Mutating a minibinder against an AcrR family regulator

The surface covered by this minibinder was a mostly helical patch on an AcrR family transcriptional regulator from Halanaerobacter jeridensis, where a few hydrophobic side chains lay among polar and charged ones. All structures and affinity changes described here are computational predictions, not experimental observations.

Target sequence: MYLAVIIRAFEQFIKLIEQNLEAMSEQNGWVKIETIGRSFLELYQEYPDYFKAIANYETQKEDFSSDDQLMQEYYQKGEQAFEFLTTAVKEGIADGSIREDIDVTDTALILWANIMGVNSLVAKKKAYLEGYHQREVEEIITAMFDFAKRSIRK

Starting binder, 93 residues: HHHHDDEEQKKLKKALLKIAKKFVDKYNKLIKEYGLSEPLYKAAKAAYRLYQKVYDAPYIDEEIKEEAKELIKNAKKVVKKAKKAAKKKKKKQ

The binder's first helix and the following loop lay against target M24, E26, Q27, V31 and E34. Its second helix ran past target N20, A23 and R38, and its third reached target D146. Each candidate was made from the working design, the best binder so far, and compared with it.

The first candidate was L36I+E38K. Binder L36, in the loop, rested on target V31 and E34, while E38, in the second helix, sat near the like-charged target E138. Predicted affinity was much lower, and the starting design stayed. Both new residues kept the same neighbours, and lysine should have eased the repulsion, so the contacts did not explain the loss.

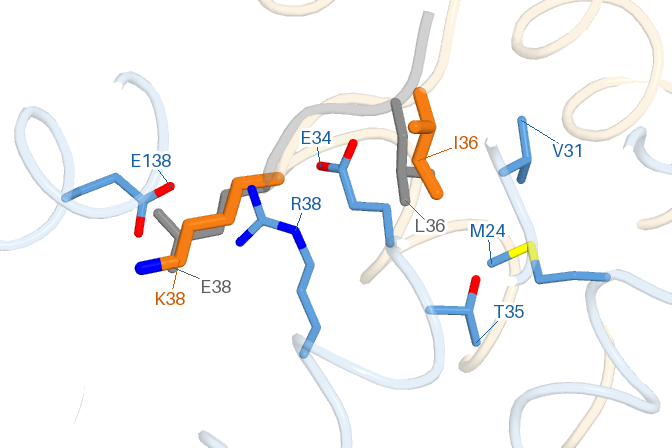
L36I+E38K near target V31, E34 and E138, with old side chains gray, new ones orange and target residues blue. Dashes in these pictures mark polar contacts in a single prediction; the text follows the consensus of the predictions, so the two can differ.

K45T replaced a second-helix lysine that hydrogen-bonded to target N20 and formed a salt bridge with target E42. The mutation was expected to enhance affinity and entered the working design. Threonine simply lay against N20, while binder N28 and Y41 gained hydrogen bonds to the target backbone. The shorter side chain may have let its neighbours settle better.

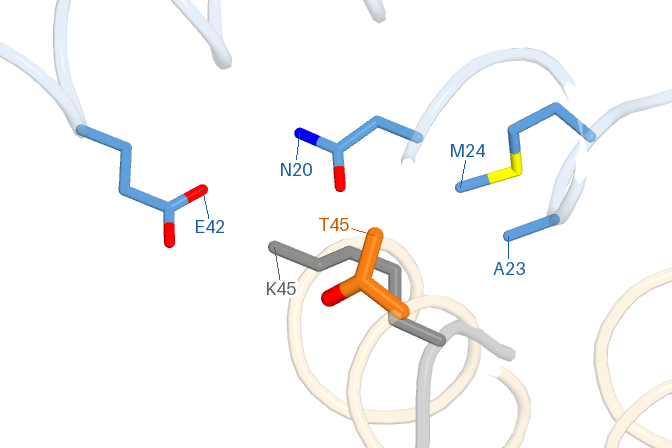
K45T beside target N20, A23, M24 and E42.

In K32S+Y41F, the first-helix lysine had touched target E26, and the second-helix tyrosine had hydrogen-bonded to target N20, E42 and the backbone of R38. Predicted affinity hardly moved, and neither mutation was kept. Serine bonded to target Q27, and phenylalanine lay against target N20, T35, R38 and E42, suggesting that the ring mattered more than its hydroxyl.

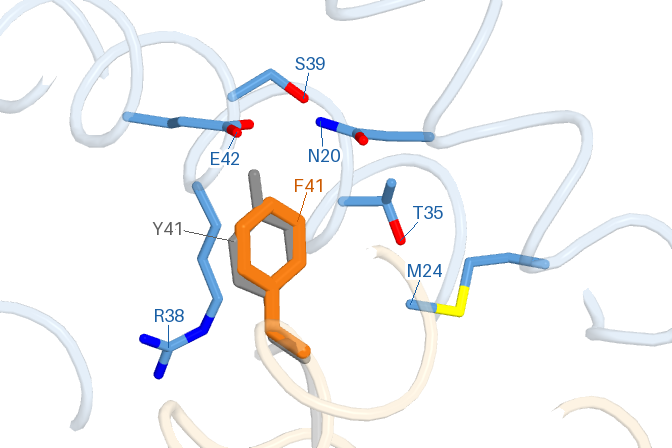
Y41F among target N20, T35, R38 and E42.

V24K+K89R altered two marginal contacts: first-helix V24 grazed target A23, and third-helix K89 by now only brushed target T142 and D146. Predicted affinity was higher, and both mutations were carried forward. Lysine settled against A23, while arginine touched T142 and formed salt bridges with target E34 and D146. Its broad, positive guanidinium group plausibly suited this acidic patch, although neither mutation was tested alone.

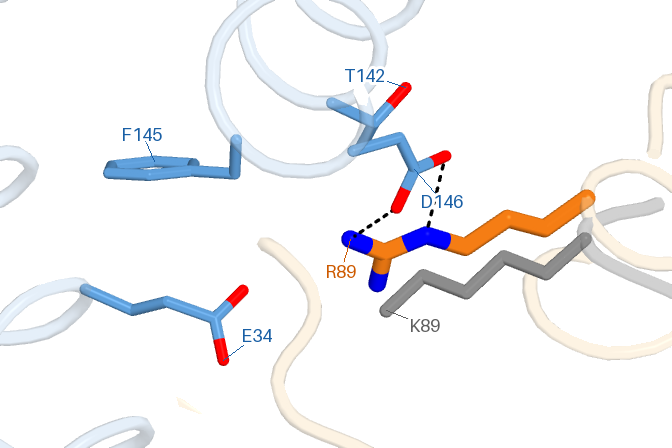
K89R with target E34, T142 and D146.

Next came L36F+A44G. The loop leucine contacted target V31, E34 and R38, and the second-helix alanine rested on target M24. The pair was expected to reduce affinity and was dropped. Phenylalanine kept the leucine's partners, but glycine scarcely reached the target, and binder Y41 lost some hydrogen bonding. Glycine's missing methyl group and poor helix propensity could have been responsible, as could the bulkier loop residue.

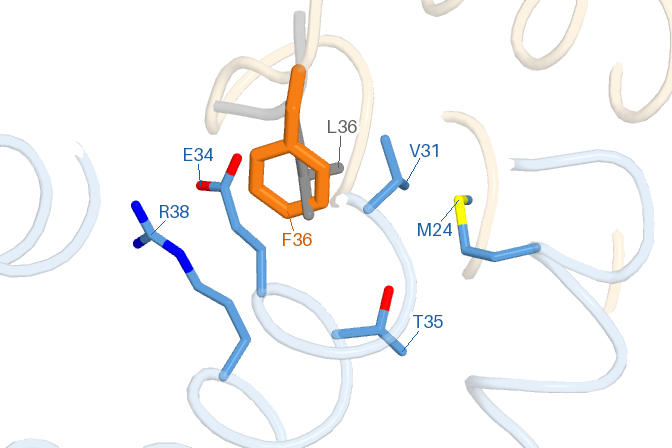
L36F beside target V31, E34 and R38.

K24D+Y41F changed the lysine lying on target A23 and the tyrosine bonded to target N20, R38 and E42. Predicted affinity was far lower, so the working design stood. The binder could not be placed reliably, leaving no new contacts to read. Since Y41F had been tolerated earlier, suspicion fell on the aspartate, which might have been repelled by target E22 and E26.

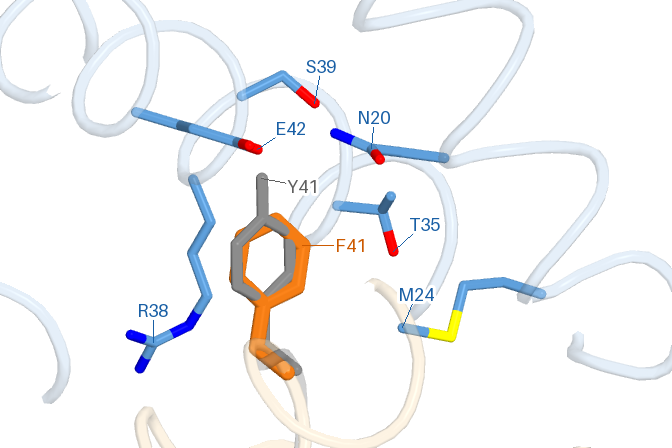
Y41F, overlaid on the working design's pose, near target N20, R38 and E42.

Y48W+R49L involved neighbours on the second helix. The tyrosine touched target Q19, E22 and A23, and the arginine hydrogen-bonded to target Q19 and N20 and paired with E42. Affinity was expected to stay about the same, and the candidate was set aside. Tryptophan hydrogen-bonded to E22, whereas leucine kept only packing against Q19. Gains and losses may have cancelled.

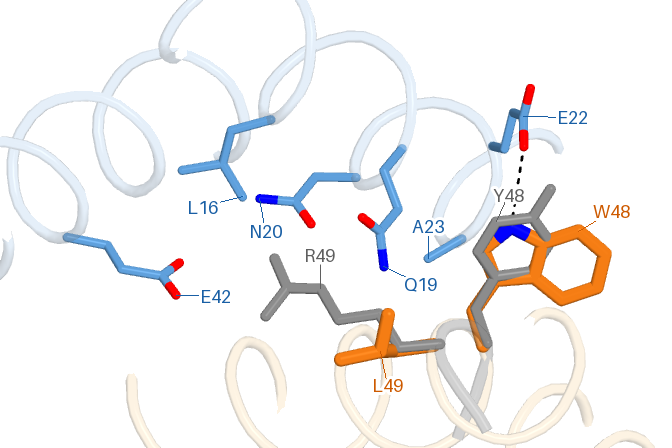
Y48W+R49L facing target Q19, N20, E22, A23 and E42.

E38Y+Y41W replaced the glutamate beside target E138 and the tyrosine bonded to target N20, R38 and E42. This left predicted affinity essentially unchanged, and the pair was not adopted. The new tyrosine leaned on E138, and tryptophan covered target N20, M24, T35 and R38 without the old hydrogen bonds. Broader packing perhaps made up for them.

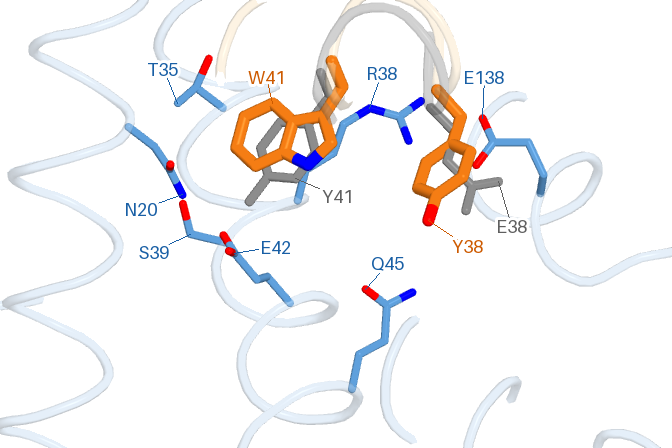
E38Y+Y41W with target N20, T35, R38, E42 and E138.

In A44V+A85V, binder A44 had rested on target M24, while third-helix A85 had no lasting target contact. With higher predicted affinity, this candidate became the working design. V44 still met the methionine, which binder L36 now touched too, and binder K32 gained a salt bridge to target E26. V85 remained off the interface. A fuller hydrophobic fit at M24 was a reasonable explanation, but V85 could also have helped through the binder's fold.

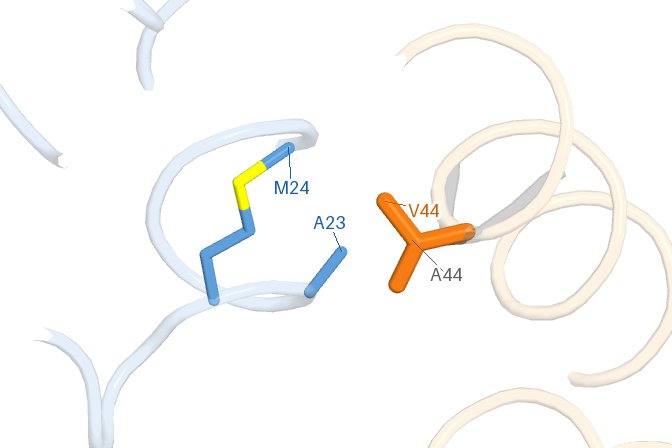
A44V next to target A23 and M24.

L36F+Y48V exchanged the leucine on target M24, V31 and E34, and the tyrosine that covered target Q19, E22 and A23 and hydrogen-bonded to E22. The mutations were expected to reduce affinity greatly and were discarded. Phenylalanine added contact with target T35, but valine reached only A23. Losing the aromatic cover probably hurt, though L36F, now present in two unfavourable candidates, may have contributed.

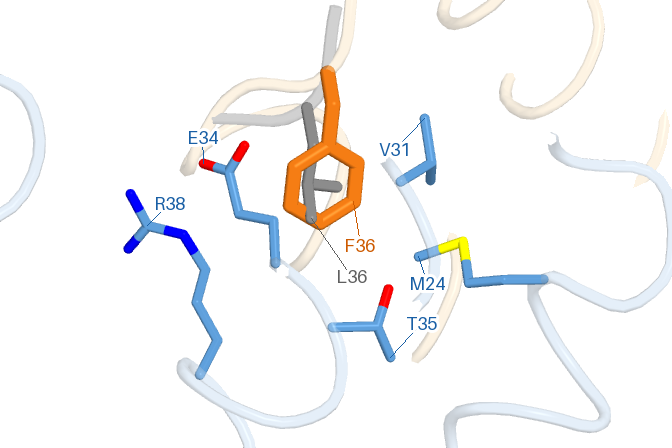
L36F among target M24, V31, E34 and T35.

K88Q replaced a third-helix lysine that formed a salt bridge with target E139. Predicted affinity was about level, and the lysine stayed. Glutamine made no persistent contact, so the bridge seemed to be worth little, as is common for ion pairs exposed to water.

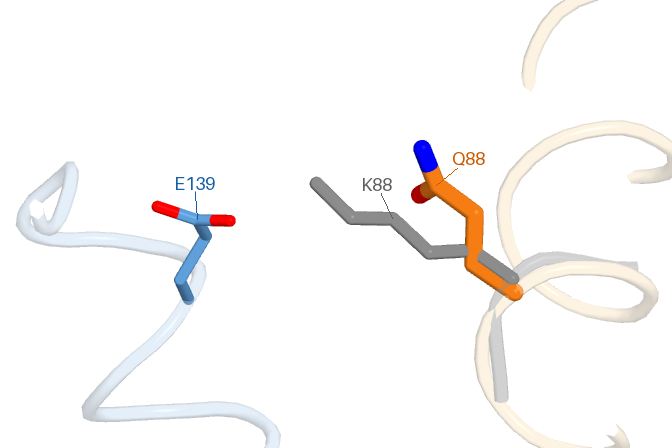
K88Q and target E139.

K24H+L36E changed a lysine that now only skimmed target A23 and the leucine on target M24, V31 and E34. A large reduction in affinity was predicted, and both mutations were left behind. No dependable bound arrangement emerged. A likely cause was the glutamate, which would have put a negative charge against hydrophobic residues and beside acidic E34, although the histidine's share was unknown.

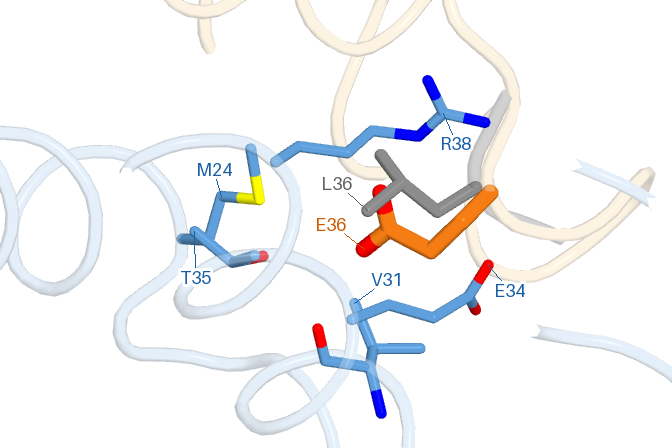
L36E, overlaid on the working design's pose, near target M24, V31 and E34.

In I31F+T45L, the first-helix isoleucine had nestled against target Q27 and V31, and the threonine against target N20. Predicted affinity was much lower, leaving the working design in place. The modelled complex was too uncertain to supply contacts. Both replacements were larger, so crowding at either site was a possible reason.

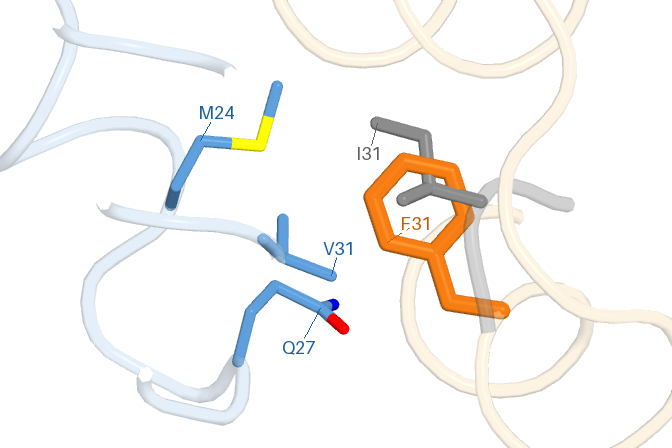
I31F with target M24, Q27 and V31.

Y41F+Q52A altered second-helix residues that hydrogen-bonded to the target, the tyrosine to N20 and E42 and the glutamine to Q19. No appreciable change in affinity was expected, and neither mutation was retained. Phenylalanine lay against target N20, M24, T35, R38 and E42, while alanine made no steady contact. Again the ring appeared sufficient, and the glutamine looked dispensable.

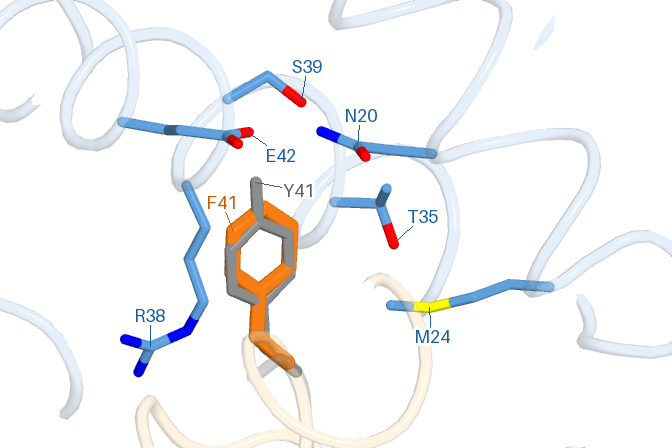
Y41F surrounded by target N20, M24, T35, R38 and E42.

N28Y+E38R replaced a first-helix asparagine that hydrogen-bonded to target Q27 and the backbone of A23, along with the glutamate beside target E138. The candidate was expected to reduce affinity sharply and was rejected. It gave no trustworthy pose. Tyrosine may have been too large for the asparagine's polar niche, but a positive residue at binder position 38 had also accompanied a large loss before.

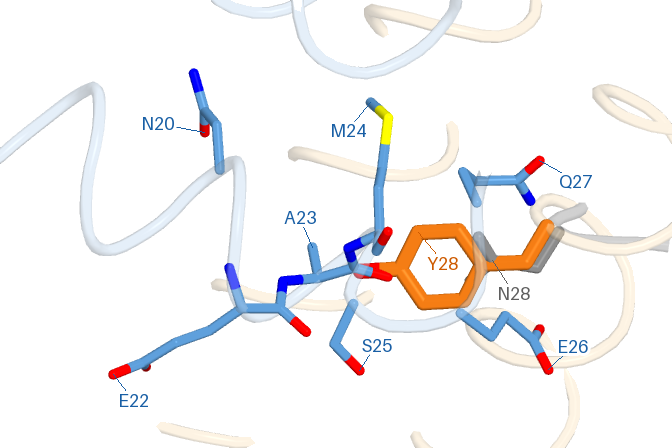
N28Y, overlaid on the working design's pose, near target A23, E26 and Q27.

The best design overall carried V24K+A44V+K45T+A85V+K89R, and its predicted affinity was far higher than at the start, with a confidently modelled interface.

Final binder: HHHHDDEEQKKLKKALLKIAKKFKDKYNKLIKEYGLSEPLYKAVTAAYRLYQKVYDAPYIDEEIKEEAKELIKNAKKVVKKAKKVAKKRKKKQ

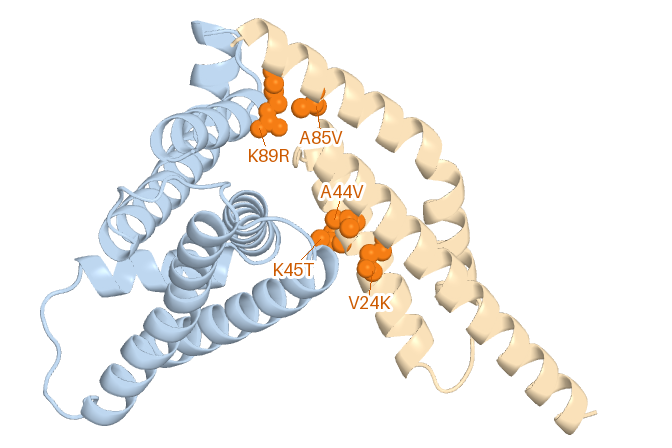
The whole final complex, with the target pale blue, the binder pale orange and the side chains that differ from the start as orange spheres.

The predictions favoured a binder that covered target M24 and V31 with aliphatic side chains of moderate size, namely I31, L36 and V44. Around these, they favoured aromatic rings at binder positions 41 and 48, threonine over lysine at 45, and N28 bonding to target A23 and Q27. Arginine at 89, reaching target E34 and D146, was favoured together with lysine at 24. The binder's Y41 hydroxyl, Q52 and K88 salt bridge seemed to matter little.

The predictions argued against replacing binder L36, enlarging positions 28, 31 or 45, shrinking 44 or 48, and placing aspartate or histidine at 24 or a positive charge at 38. Each of those warnings came from paired mutations, so none was established for one position alone.